Engineer: Which surface does the binder cover? The target is a CHRD domain-containing protein from an Actinomycetes bacterium, and the design is a 69-residue minibinder.

Target sequence: MSVSSGEKGERMHRRSLLAATVLAALATVGTAGARPDGGDQGTMCVHNTRLVAANETTGSTSTAKGHAQIKVQNDGAIQWKVFVLNRDGETFFAGHVHVGLVGVAGPVVLPLHLGPATTARQIRDRGESSASTTLGAAICTNPSNYYVNYHTTAFPGGAIRGQLG

Starting binder: MKTFDDLPPEVQEEVLSFIRQAARRLAAGRSLDDPEFAREVFDQEMAFNGIGPDNPWYRSIRRAMFGDV

Modelled complex:
């Protein structure tokens, strides 16, 4: 059993962990690989959704609104195009696809690529993941099990959300 | 809706992989070898996503991470 450093360090670390939790936990960027030609590999499914605070489970009062398109190709690549109108300059720091039914908060299955935290009035998040074909197929089979959301410092558990099906 | 166990295995691994990455960032260089600290970090990440003890995902994910029931 390794000996941990002093008790004071552990207490400070835990308080720092709580203070840092909001930004560090939500800033995780998943693996993102662009396919060589970016061409159409045949489309398995496309889902469009509105992102609004009313769909969140956090009691969000965000005034931001968004639209997300999730496109799954036959080889399992997942592409997204997201636009958020952030009229009041809220601080956005992450976006994800989660698994969870309407009204239920669930775990992250795909980090999107928002980049650094931003207060920009117009936010665009576009990208592609070469994640396993299994996730793409699962989204296409039961899109209502999955949702897109974005997180702000005011609502770190999620500010605006839309189900994929 | 189902729980963690109902997800395809590769989707299960995506969920756990993200949680592990987030835990390392939350730990800020602190070792996760201490089981009490590791569970505290997990609980913070889950709560951060709205997944507390009453959420249907909580127990199944925690069991997958730590073997808890």
């Amino acid at each position: 059993m390794s000996v941990s450093s002093g008790e004071k360090g552990e207490r400070m670390h835990r308080r720092s962990l709580l203070a840092a939790t909001v930004l560090a936990a939500l800033a995780t960027v998943g693996t993102a690989g662009a396919r060589p030609d970016g061409g159409d590999q045949g489309t398995m499914c496309v889902h469009n959704t509105r992102l609004v605070a009313a769909n969140e489970t956090t009691g969000s009062t965000s005034t931001a609104k968004g639209h997300a398109q999730i496109k799954v190709q036959n080889d399992g690549a997942i592409q997204w195009k997201v636009f958020v109108l952030n009229r009041d300059g809220e601080t956005f720091f992450a976006g994800h696809v989660h698994v969870g039914l309407v009204g239920v908060a669930g775990p992250v299955v795909l980090p999107l690529h928002l980049g650094p935290a931003t207060t920009a009035r117009q936010i665009r998040d576009r990208g592609e993941s070469s994640a396993s074909t299994t996730l793409g197929a699962a989204i296409c089979t039961n899109p209502s099990n999955y949702y897109v959301n974005y997180h702000t410092t005011a609502f770190p558990g999620g500010a605006i959300r839309g189900q994929l099906g | 809706m189902k729980t963690f166990d109902d997800l395809p295995p590769e989707v299960q691994e995506e969920v756990l992989s993200f949680i592990r990455q987030a835990a390392r960032r939350l730990a800020a260089g602190r070792s996760l070898d201490d089981p009490e600290f590791a569970r505290e970090v997990f609980d913070q990440e889950m709560a951060f996503n709205g997944i507390g003890p009453d959420n249907p995902w909580y127990r199944s994910i925690r069991r997958a991470m730590f073997g808890d029931v």

Analyst: It covers the target loop from V104 to V108, neighbouring strand residues and a helix carrying T134 and L135. The starting model also reaches the target's L18 to T28 stretch. All structures and binding changes here are computed, with no measurement to confirm them. Each trial modifies the template, meaning the best design so far, and is compared with it.

Engineer: Summarise the binding consequence of the binder replacement G50R.

Analyst: Reduced binding is predicted, so the template stays. The loop glycine grazes target A105, whereas arginine lies against target T58. Glycine allows backbone shapes that other residues find costly, which may matter more here than the new contact.

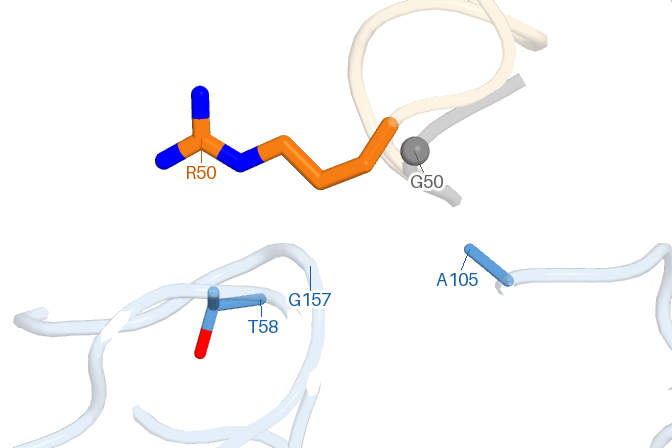
G50R near target T58, A105 and G157, with the old residue in gray, the new one in orange and target residues in blue. These views use one predicted model apiece and draw its polar contacts as dashes; a bond that most other predictions lack is treated as absent in the text.

Engineer: Would P53R count as an affinity-maturing change?

Analyst: Yes, predicted affinity improves, and this becomes the template. Neither proline nor arginine holds a steady target contact from this loop position, so the contacts don't explain the gain.

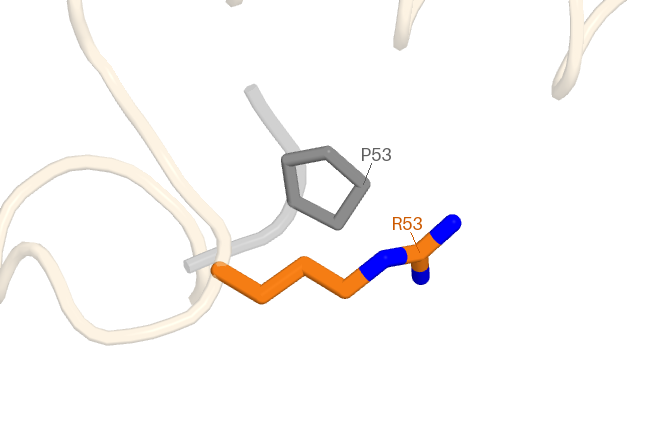
P53R, with no target residue close enough to draw.

Engineer: Do A28G and I61L together compromise binding?

Analyst: No, they are a predicted improvement, and both carry forward. Binder loop position 28 has no lasting contact either way, while both side chains at 61, in helix 3, rest on target P107. The binder shifts, and its P56 gains contact with target V104. Neither replacement can take the credit alone.

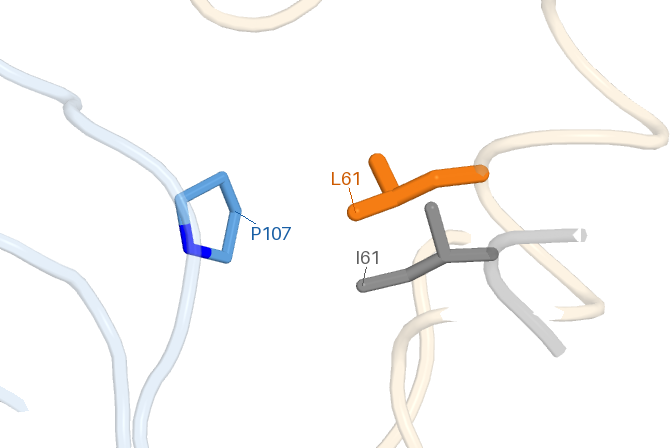
I61L beside target P107.

Engineer: Does a variant with E10S and L26A bind more tightly than the template?

Analyst: No, modelled binding is weaker, and both are dropped. In helix 1, serine keeps the glutamate's hydrogen bond and packing with target T134 but loses S132, while alanine gives up the leucine's contact with target T21. Binder E14 also loses its hydrogen bond to target S132, although binder F48 gains a backbone hydrogen bond with target G157. Either replacement could be responsible.

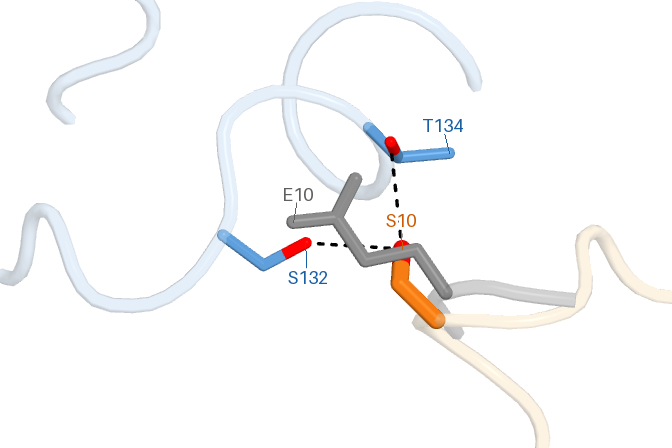
E10S beside target S132 and T134.

Engineer: Does the L61V variant bind less well?

Analyst: No, it is expected to bind about as well, and the template keeps leucine. The shorter valine no longer reaches target P107 consistently, and the binder repositions. That suggests this particular contact is dispensable.

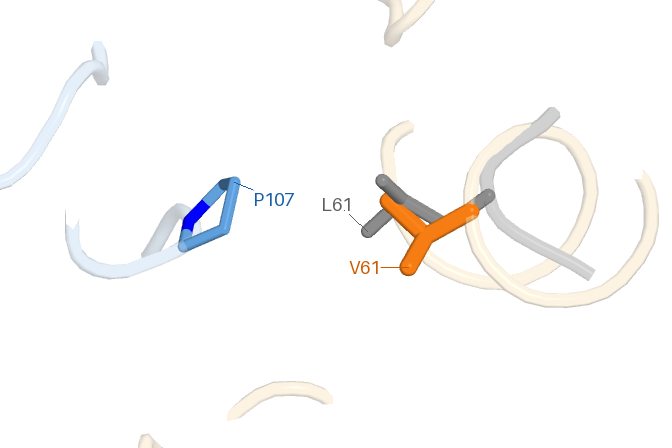
L61V with target P107.

Engineer: Assume N49V is introduced. Is binding predicted to drop?

Analyst: Yes, it is predicted to drop. This helix 2 asparagine lightly touches target H98, A105 through V108, and G157, while valine brushes only A105 and G157. A polar amide may fit beside that loop's backbone better than a branched hydrocarbon does. Asparagine stays.

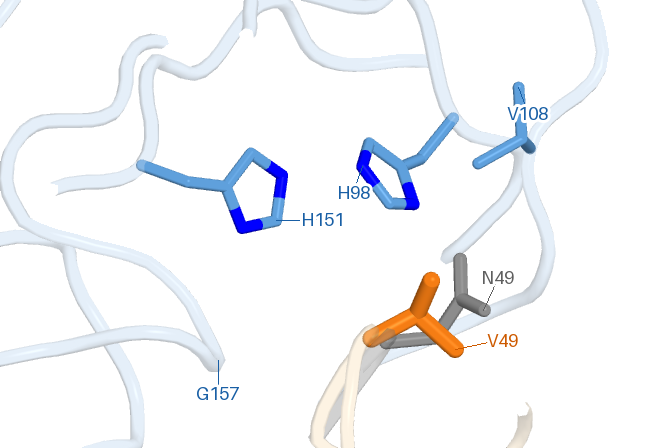
N49V near target H98, V108, H151 and G157, with the old binder laid onto the new pose.

Engineer: What is the binding consequence of N55D?

Analyst: Greatly reduced binding is predicted. The loop asparagine hydrogen-bonds to the backbone of target A105, but aspartate only skims that residue, and the binder moves. The two are nearly the same size, yet aspartate is charged and lacks the amide's hydrogen-bond donor, a likely reason for the loss.

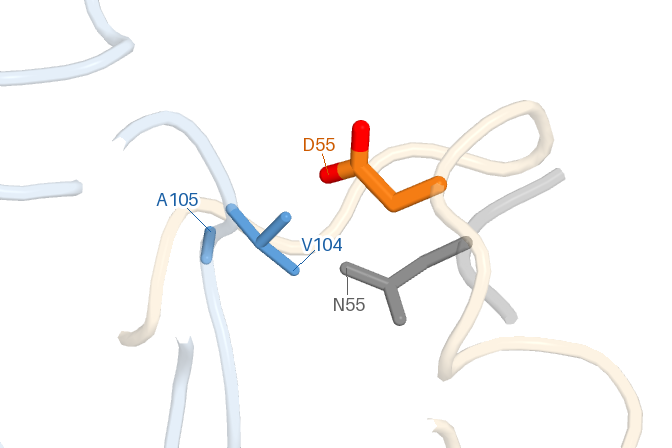
N55D beside target V104 and A105.

Engineer: Would E13I mature affinity?

Analyst: No, computed affinity stays about flat, so the template is unchanged. This helix 1 position makes no persistent target contact with either side chain, so the added hydrophobic surface apparently has nothing to cover.

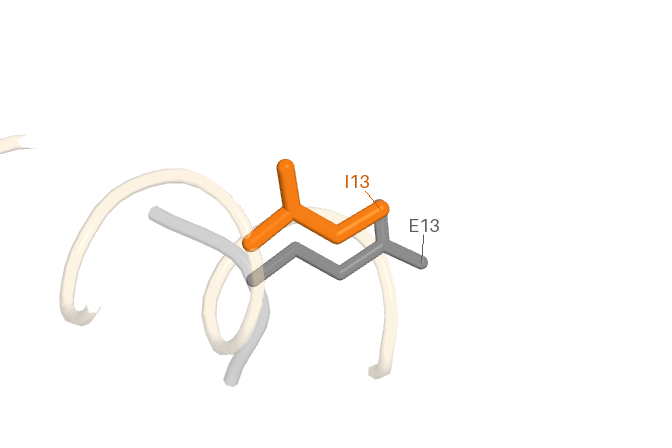
E13I, with no target residue near enough to show.

Engineer: Does G50L compromise binding relative to the template?

Analyst: Yes, severely, in the prediction. Glycine's faint contacts with target A105 and G157 give way to leucine against T58. The pose changes, and neighbouring binder I51 loses its packing on target A105. Since both arginine and leucine fare worse, this loop probably needs glycine's small size or flexibility.

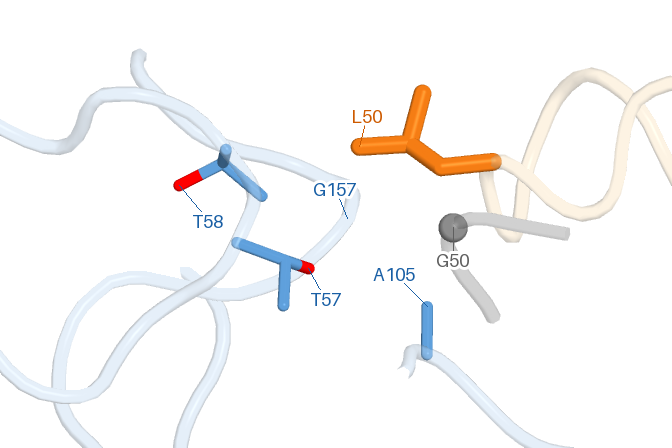
G50L among target T57, T58, A105 and G157.

Engineer: Does the N55W variant bind more tightly?

Analyst: No, predicted binding is far weaker. Asparagine bonds to the backbone of target A105, but the tryptophan variant cannot be placed reliably, so its contacts are unknown. Together with the aspartate result, this suggests a need for a compact, neutral hydrogen-bond donor.

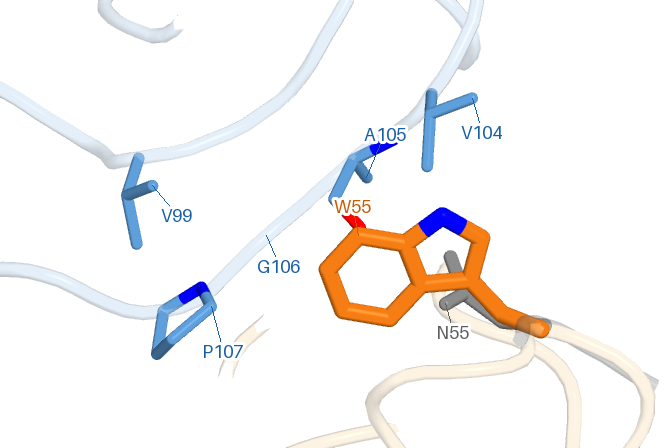
N55W laid onto the earlier design's pose, near target V99 and V104 through P107.

Engineer: Does L61T bind the target less well than the template?

Analyst: No, about as well in the model, and leucine remains. Threonine only grazes target P107, where leucine packs, and the binder shifts, taking its P56 off target V104. As with valine, position 61 seems to tolerate a smaller side chain.

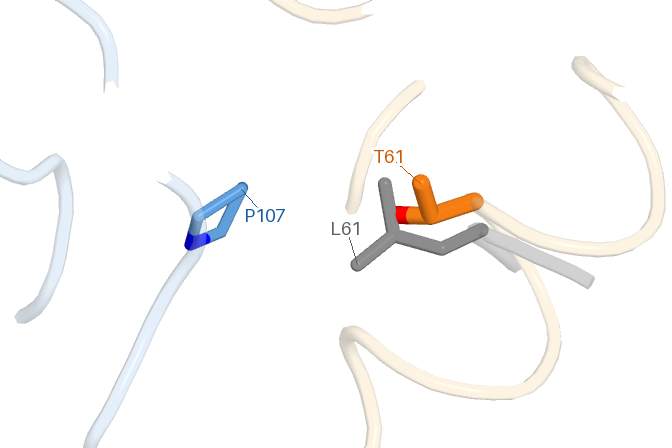
L61T with target P107.

Engineer: Suppose V11A is introduced. Is binding predicted to drop?

Analyst: Yes, it is predicted to drop sharply. From helix 1, valine sits against target T134 and L135, whereas alanine scarcely reaches V109 and L135. The binder resettles, and its E14 loses the hydrogen bond to target S132. Binder P8, F18 and F48 pick up target A138, H96 and F93, respectively, without making up the loss. Valine's nonpolar bulk probably seats this helix.

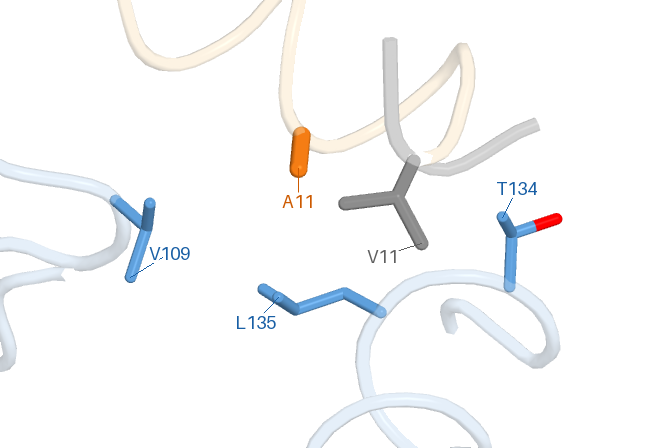
V11A near target V109, T134 and L135.

Engineer: Summarise what E10T does to binding.

Analyst: Predicted binding is essentially unaltered, and glutamate stays. Threonine still lies against target T134 but loses the hydrogen bond to it and the contact with S132. Glutamate therefore seems optional, though this doesn't settle which replacement hurts in the E10S and L26A pair.

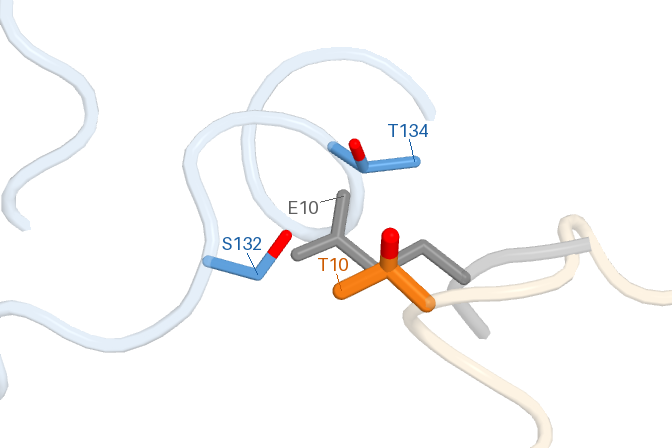
E10T beside target S132 and T134.

Engineer: Would A47Y be considered affinity-maturing?

Analyst: Yes, it raises predicted affinity and joins the template. Alanine in helix 2 just brushes target G157, while tyrosine settles against P156. Aromatic rings pack well on proline, which plausibly outweighs the contact lost between binder P56 and target V104.

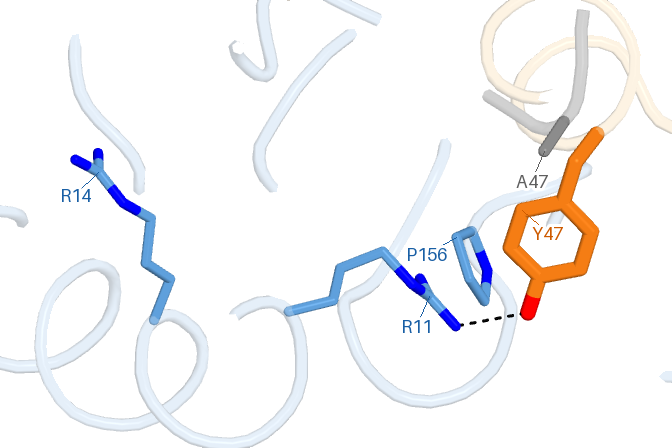
A47Y with target R11, R14 and P156.

Engineer: Does F37S compromise binding relative to that template?

Analyst: No, it roughly matches it in the prediction and is not adopted. The pose moves, but neither residue at this helix 2 position steadily engages the target, which may be why losing the ring matters little.

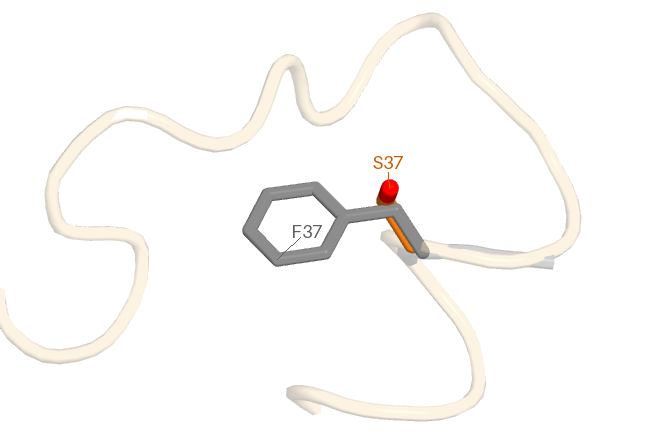
F37S, with the old binder laid onto the new pose and no target residue close enough to draw.

Engineer: Does the E40R variant bind more tightly?

Analyst: No, computed binding is essentially unchanged, so glutamate remains. The binder shifts, but neither side chain makes a stable target contact from helix 2. The sign of the charge here appears unimportant.

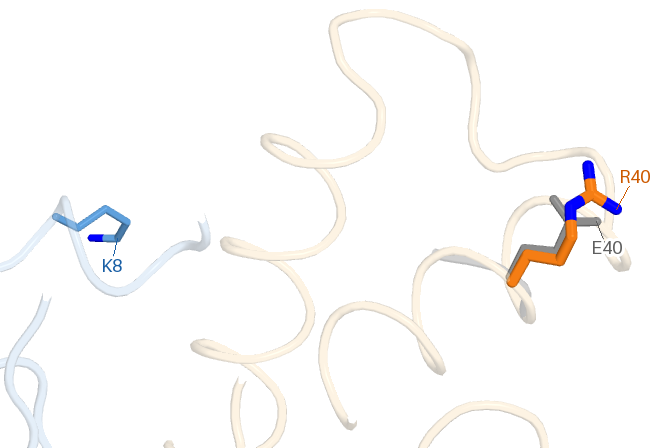
E40R with target K8.

Engineer: Does the V15L variant bind less well?

Analyst: Yes, far less well by prediction. Both side chains meet target P107 from helix 1, but with leucine the binder is displaced and its E10 loses a hydrogen bond to target S132. The longer side chain probably overfills a space that suits valine.

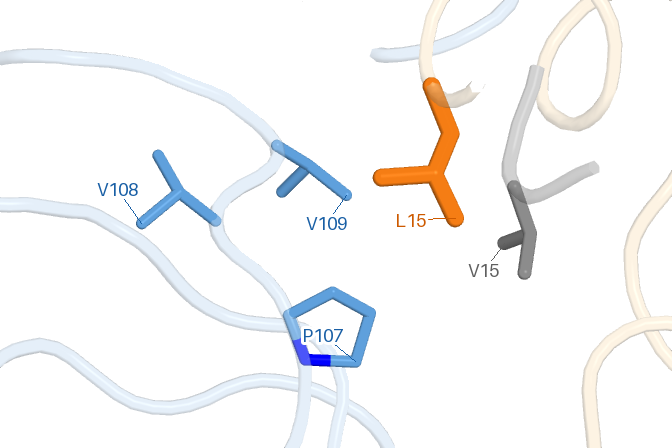
V15L beside target P107, V108 and V109.

Engineer: Which design is best overall?

Analyst: The template carrying A28G, A47Y, P53R and I61L. It is predicted to bind far better than the start, with a confidently modelled interface.

Final binder: MKTFDDLPPEVQEEVLSFIRQAARRLAGGRSLDDPEFAREVFDQEMYFNGIGRDNPWYRSLRRAMFGDV

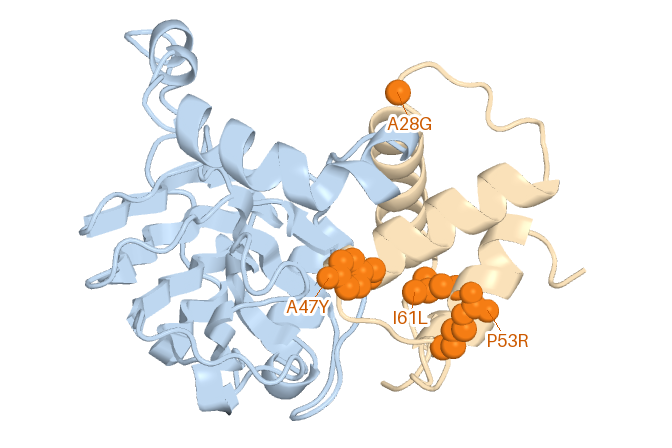
The whole final complex, with the target pale blue, the binder pale orange and side chains that differ from the start as orange spheres.

Engineer: What does this target want from a binder?

Analyst: The predictions favor closely fitted nonpolar packing around the target's A105 to P107 loop, supplied by binder V15, I51 and W57, with binder V11 against target T134 and L135. Size matters in both directions: avoid shrinking V11 to alanine or lengthening V15 to leucine.

They also favor asparagine at binder positions 55 and 49, which in the final model hydrogen-bond to the backbone of target A105 and V108, respectively. Keep glycine at binder position 50, and avoid aspartate or tryptophan at 55. Tyrosine at binder position 47 adds packing on target P156 beside binder F48, while binder F18 covers target V108 and P111. The roles of binder F18, F48, I51 and W57 rest on modelled contacts alone.

Arginine is favored over proline at binder position 53 without an evident contact, and binder positions 10, 13, 37, 40 and 61 tolerate the single replacements tried there.